Engineer: The target is the cobalt import ATP-binding protein CbiO from Enterobacteriaceae, with this sequence: MAEDEIARRIDDALTLVDAQHFRRQPIQCLSHGQKKRVAIAGALVLRARYLLLDEPTAGLDPSGRTQMIDIIKRIVAQGNHVVISSHDIDLIYEVSDTVYVLRRGEVLAEGTPGEVFAQRELIEQAGLSQPWLVKLHAELGLPLCKTEAEFFRRMREKGTV

The starting minibinder is: QKITAVLNLDDIDENDPDARLEFYAKIAPVVTGKPPPVKSVKEYNLADLPSPSPSPDFVTVDLGDDDDDNVVVVYDGDGEAFIYLRSQ

Here is the predicted structure of the unmutated complex.
Amino acid sequence: MAEDEIARRIDDALTLVDAQHFRRQPIQCLSHGQKKRVAIAGALVLRARYLLLDEPTAGLDPSGRTQMIDIIKRIVAQGNHVVISSHDIDLIYEVSDTVYVLRRGEVLAEGTPGEVFAQRELIEQAGLSQPWLVKLHAELGLPLCKTEAEFFRRMREKGTV
Amino acid sequence: QKITAVLNLDDIDENDPDARLEFYAKIAPVVTGKPPPVKSVKEYNLADLPSPSPSPDFVTVDLGDDDDDNVVVVYDGDGEAFIYLRSQ
């Protein structure tokens, strides 16, 4: 690999994760969220087809969580496949296209977030709670929305004062 | 261009990197529809991984002073790879 191409890949990866201005800083000077973004950039340089993110939002404050979600969406837009392992049920419901629920290493359920998380008994068997958007639908009869933004948009259209 | 999420409600041990690697190797065929790599996930770290092409771009990103912050790459044997980052 030519050194010029390696440097270009590093630049592209850092830009994608909003870390281009941290390039020359010691790792000890970076926040937890900045360190995660630099680590993701390092993995992106390998140009693997699949990127597995293990608890990508763990330990992040709300702004860092939002930034990490945006970065994941940009990675997907570049053509990568992203696999997320997370305990954040509301995150998984909002951002994923496909969900696997495992128990003791076996697939208990597989499907879209709506299909999987609507199965209350299965979710409870797996030791989980339903996402808040699903609970709003199931308990109050409100529209089932995939995202918080969609939910509030629909509530505004109903003329909620 | 999709995001796949995996819920692990019976986590073997979130503080045991080898147990997590074994778990991810087990789900890889479920997610990709392909058999797992010939070599075990335990045999790989970034420094020991085989090159899938003449010009592989491996970058070790060390977020701390110990092994828990390493980037790990799992190859599927066809030159496709899973790359994952350990959480804190």

Analyst: All structures and changes in binding discussed here are computed, and none is confirmed by measurement.

Engineer: What do Gln1Asn, Pro50Ser, Ser55Pro and Ile83Leu do together in the binder?

Analyst: They are predicted to be harmless, with no real gain. Position 50 lies in the second helix and the others in loops, but neither sequence docks convincingly, so there are no contacts to compare. The starting design remains the parent sequence.

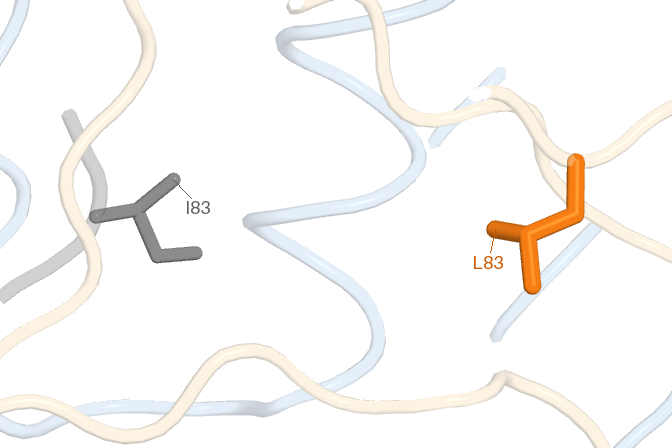
Ile83Leu, with the old binder overlaid on the new pose, has no target residue near enough to draw (close-ups show old side chains gray, new ones orange and target residues blue). The close-ups each come from a single predicted structure, whose polar contacts are dashed; the discussion ignores those that don't recur across predictions.

Engineer: What about Asp57Glu, in the binder's second strand?

Analyst: That is predicted to be helpful, and it becomes the parent sequence. A credible pose now emerges, with Glu57 making backbone hydrogen bonds to the target's Arg49 and Tyr50 and a salt bridge to Arg49. The extra methylene may let the carboxylate reach the arginine while the strands pair.

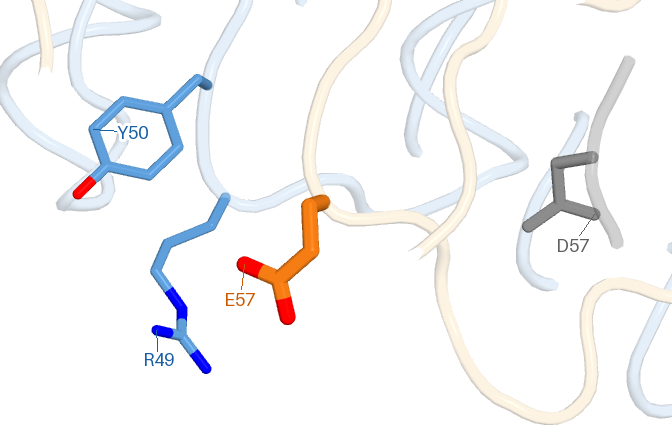
Asp57Glu beside target Arg49 and Tyr50, with the old binder overlaid on the new pose.

Engineer: And Leu7Ile, in the first strand?

Analyst: The prediction is that it is helpful, so it is kept. Both side chains sit against the target's Ile92, Val99, Val101, Phe117 and Leu128, though isoleucine loses Ile89. Nearby, binder Asn8 gives up contacts while Leu9 gains the target's Val101, Arg103 and a backbone bond to Leu102. Beta-branched residues favor strands, which may encourage this rearrangement.

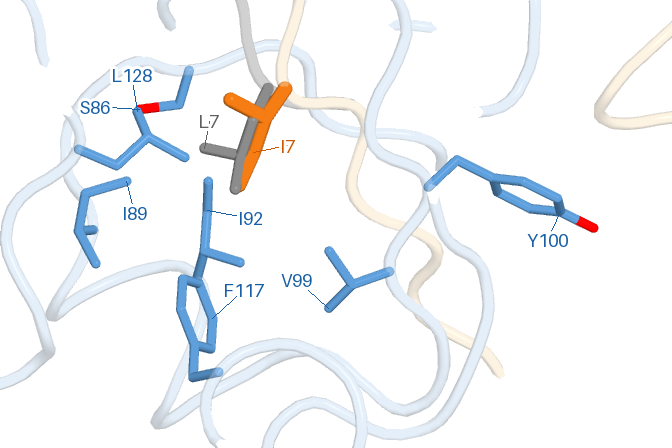
Leu7Ile among target Ile89, Ile92, Val99, Phe117 and Leu128.

Engineer: How do Ala5Asn, Asp10Asn, Ile27Thr and Val61Ile fare?

Analyst: The set is predicted to be very harmful and is dropped. No reliable pose survives. In the parent sequence, strand residue Ala5 touches the target's Ile92, loop residue Asp10 meets Arg103 and Arg104, helical Ile27 touches Leu52, and strand residue Val61 covers Ala39 and Leu53. Polar groups at greasy contacts or the lost charge could be responsible, but none is tested alone.

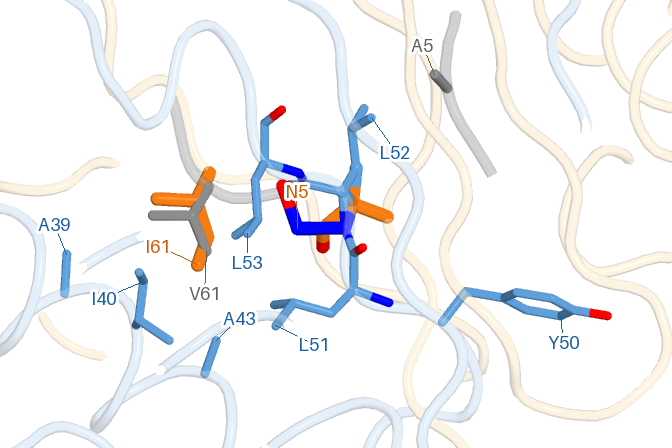
Val61Ile and Ala5Asn, with target residues including Ala39, Ile40 and Leu53.

Engineer: What happens with Tyr24Ala, Glu57Arg and Asp65Glu?

Analyst: They are predicted to be harmful, so the parent sequence stands. The pose moves, and the first helix loses Tyr24's packing on target Leu52 and hydrogen bond to Asp54. Arg57 loses the salt bridge and strand pairing, plausibly repelled by target Arg49. Loop position 65 goes from marginal contact to nothing lasting. The blame can't be divided.

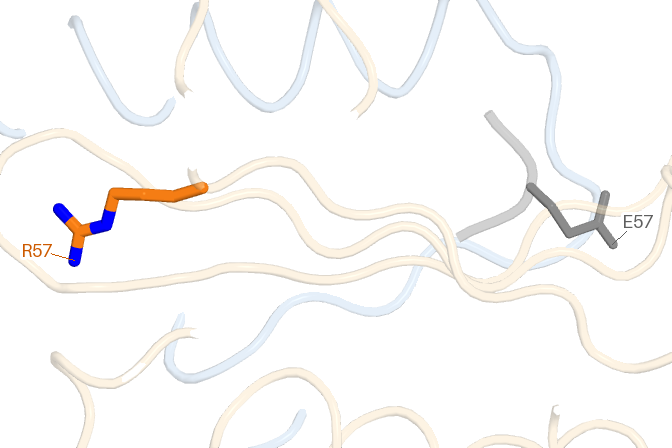
Glu57Arg, with the old binder overlaid on the new pose and no target residue near enough to draw.

Engineer: What does the loop substitution Asp68Gly do?

Analyst: It is predicted to be harmful and is not kept. Neither residue holds on to the target, although binder Pro56 slips off target Leu46. The contacts don't really explain the result.

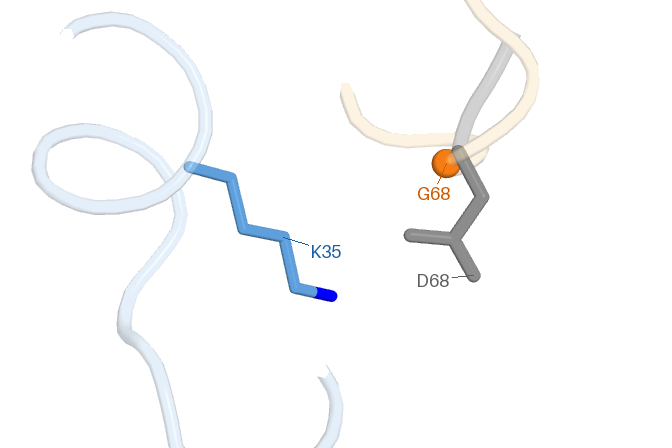
Asp68Gly near target Lys35.

Engineer: How about Ile7Val?

Analyst: This too is predicted to be harmful, and Ile7 stays. Valine preserves the backbone bonds, keeps the target's Leu128 and picks up Ile89, but loses Ile92, Val99, Val101 and Phe117. Branching alone seems insufficient, and the pocket probably needs the extra carbon.

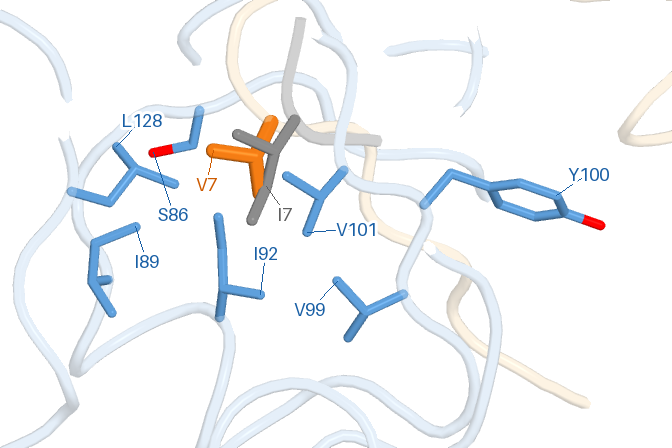
Ile7Val among target Ile89, Ile92, Val99, Val101 and Leu128.

Engineer: And Gln1Met with Lys26Ser and Arg86Ala?

Analyst: This variant is predicted to be harmless but no better, leaving the parent sequence unchanged. Met1 rests on target Val76 as glutamine does. Ser26, in the first helix, gives up lysine's contact with target Gly105, while position 86, in the fourth strand, only grazes target Ile27 either way.

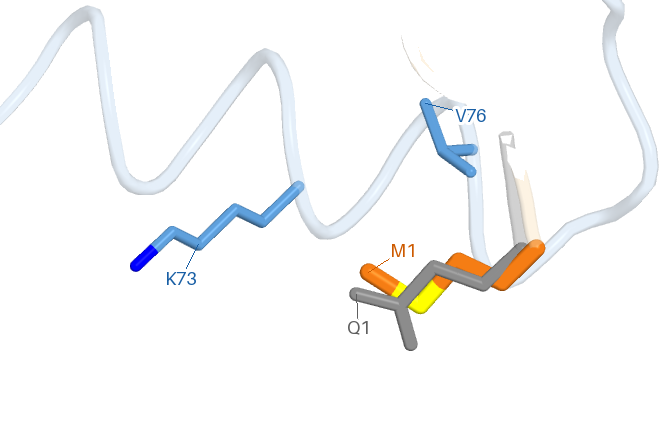
Gln1Met beside target Lys73 and Val76.

Engineer: What comes of Ile3Gln, in the first strand?

Analyst: It is predicted to be severely harmful and is discarded. Ile3 nestles among the target's Val76, Ile84, Val95 and Ser96, with backbone bonds to Asp97 and Thr98. With glutamine, the binder has no dependable pose, probably because a polar amide is costly to bury in such a hydrophobic site.

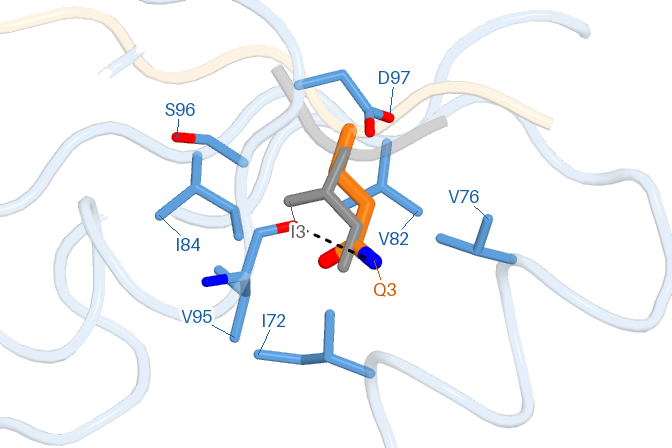
Ile3Gln among target Ile72, Val76, Ile84 and Val95.

Engineer: What about Leu46Tyr, Pro52Leu, Asp62Asn and Ser87Leu?

Analyst: Together they are predicted to be helpful, and all four enter the parent sequence. Three previously unengaged positions now reach the target: Tyr46, in the second helix, lies against Val38 and Gly42 and hydrogen-bonds to their backbone, loop residue Leu52 meets Leu46, and strand residue Leu87 meets Ala39. Asn62 removes a negative charge beside target Asp54. Added packing and reduced repulsion could both contribute.

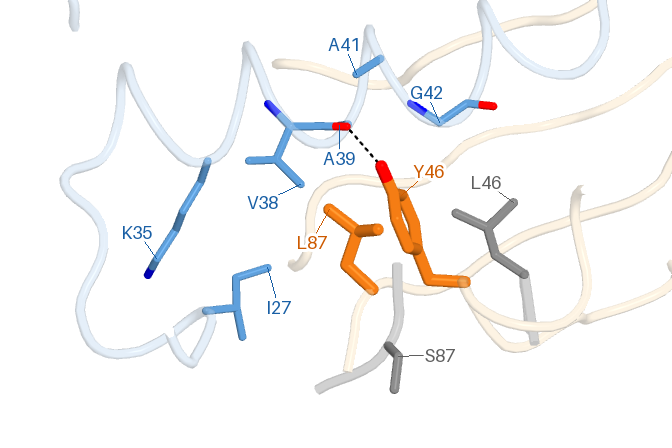
Leu46Tyr and Ser87Leu near target Val38, Ala39 and Gly42, with the old binder overlaid on the new pose.

Engineer: And Leu52Ala on its own?

Analyst: Here the change is predicted to be very harmful, so Leu52 stays. Alanine no longer reaches target Leu46, and distant contacts also go, including binder Phe23 with target Ser85. Leucine's bulk may help seat the whole binder in this background.

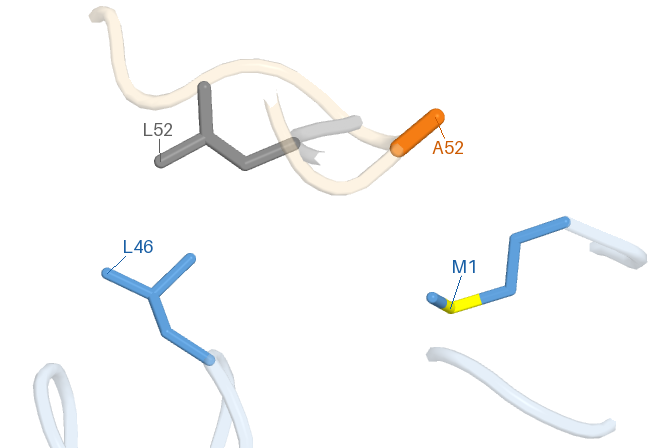
Leu52Ala near target Met1 and Leu46.

Engineer: How does Lys26Tyr do?

Analyst: It is predicted to be strongly harmful and is rejected. Tyrosine retains the contact with target Gly105, bonds to its backbone and adds Leu102. However, the pose shifts, and binder Arg20 and Tyr24 lose their salt bridge and hydrogen bond to target Asp54. Accommodating the ring may cost more than its local contacts repay.

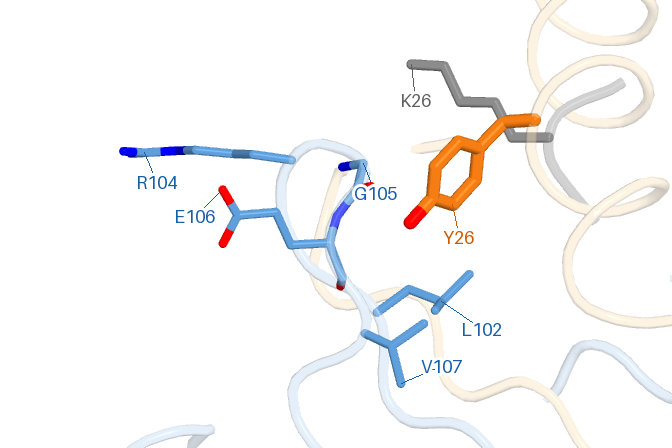
Lys26Tyr beside target Leu102, Gly105 and Val107.

Engineer: What of Ile7Leu, Tyr46Leu, Glu57Asp and Val72Gly?

Analyst: The combination is predicted to be very harmful and goes no further. The binder repositions. Leu7 keeps isoleucine's contacts, but neighboring Leu9 loses its backbone bond to target Leu102. Binder Leu46 lacks tyrosine's hydrogen bonds, Asp57 loses the target's Arg49 and Tyr50, and Gly72 removes a glancing contact from the third strand. This fits the earlier results at 7 and 57 without isolating a cause.

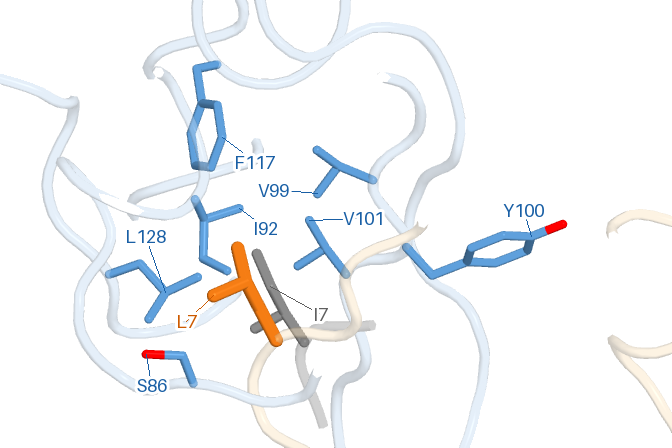
Ile7Leu among target Ile92, Val99, Val101, Phe117 and Leu128.

Engineer: What do Ser55Pro, Val61Leu and Asp68Gly do?

Analyst: They are predicted to be helpful and are carried forward. Pro55 trades serine's hydrogen bond to target Leu46 for packing against Arg47. Leu61 keeps the target's Ala39 and Leu53 and extends to Ile40, perhaps filling that hydrophobic patch better, while Gly68 brushes Ala39. Binder Pro50 gains a bond to target Arg9, though binder Leu52 leaves target Leu46, so that contact isn't always required. Asp68Gly alone was unfavorable earlier, so either its companions outweigh it or the background matters.

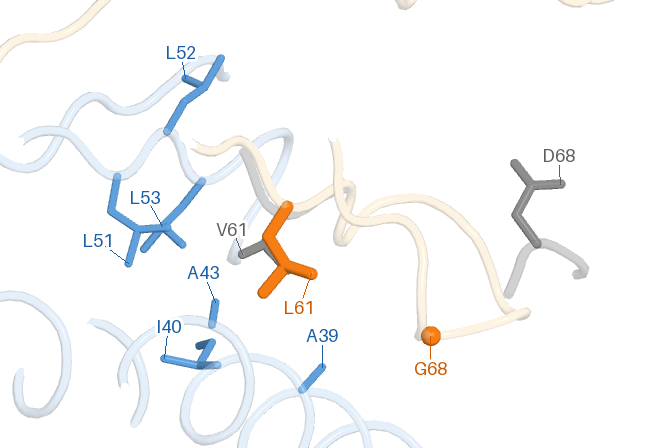
Val61Leu and Asp68Gly, with target residues including Ala39, Ile40 and Leu53.

Engineer: And Gln1Gly, at the binder's N-terminus?

Analyst: It is predicted to be highly harmful, and Gln1 stays. The backbone bond to target Val76 persists, but binder Ile7 loses target Val99 and binder Pro50 loses target Arg9. Glycine might loosen the chain's end, though the local contacts don't account for so large a drop.

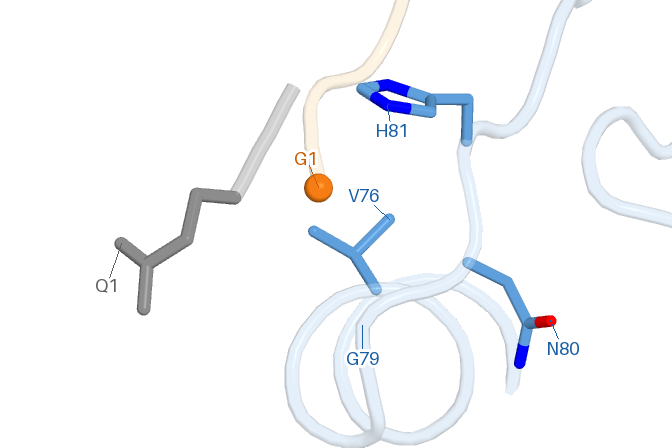
Gln1Gly near target Val76, Gly79, Asn80 and His81.

Engineer: What about Gln1Gly with Pro37Lys and Thr60Ile?

Analyst: That variant is predicted to be harmful, though less so than Gln1Gly alone, and isn't adopted. Gly1 now only skims target Val76, loop position 37 stays unengaged, and strand position 60 touches target Leu52 either way. Binder Val59 and Leu61 gain packing on target Ala43, which may partly compensate, while binder Tyr24 loses target Leu52.

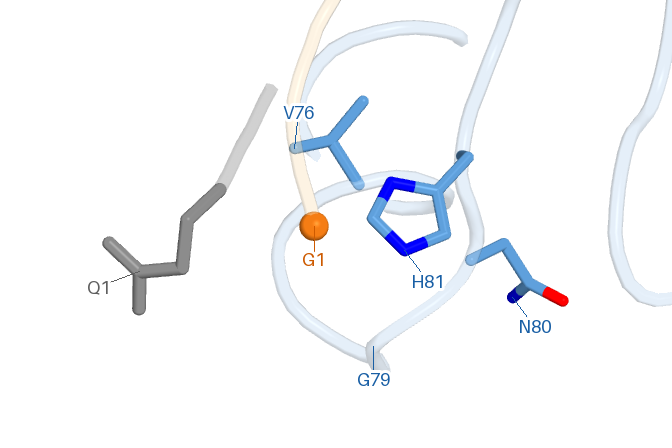
Gln1Gly from the combined variant, near target Val76, Gly79, Asn80 and His81.

Engineer: Which design comes out best overall?

Analyst: The one carrying Leu7Ile, Leu46Tyr, Pro52Leu, Ser55Pro, Asp57Glu, Val61Leu, Asp62Asn, Asp68Gly and Ser87Leu. It has a confidently modelled interface and is predicted to be far better than the start. Its sequence is: QKITAVINLDDIDENDPDARLEFYAKIAPVVTGKPPPVKSVKEYNYADLPSLSPPPEFVTLNLGDDDGDNVVVVYDGDGEAFIYLRLQ

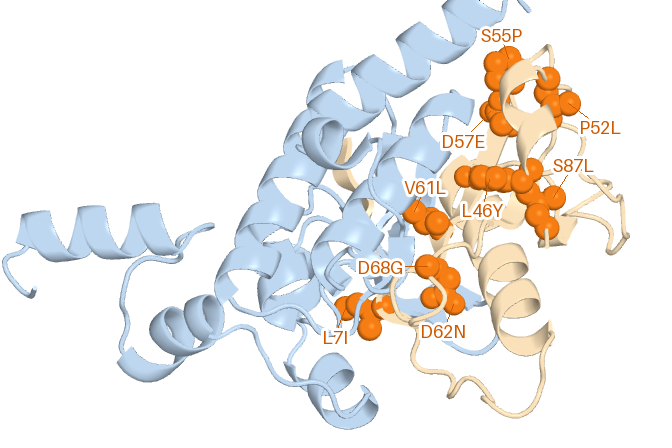
The final complex, with the target pale blue, the binder pale orange and side chains that differ from the start as orange spheres.

Engineer: So what does this target want from a binder?

Analyst: The predictions favor two binder strands paired with the target's backbone and anchored by hydrophobic side chains. The first runs along target Asp97 to Leu102, with Ile3 against Val76, Ile84 and Val95, and Ile7 against Ile92, Val99 and Phe117. The second follows target Arg49 to Asp54, with Glu57 reaching Arg49 and Leu61 covering Ala39, Ile40 and Leu53. Binder Arg20 and Tyr24 supply polar partners for target Asp54. Leucine at binder position 52 is preferred over alanine, while support for Tyr46, Leu61 and Asn62 comes only from combined substitutions.

In the binder, the predictions argue against glycine at 1, a polar residue at 3, a smaller side chain at 7, tyrosine at 26, and a shorter acid or, less certainly, a positive charge at 57. Extra local contacts appear worthwhile only when the rest of the interface stays seated.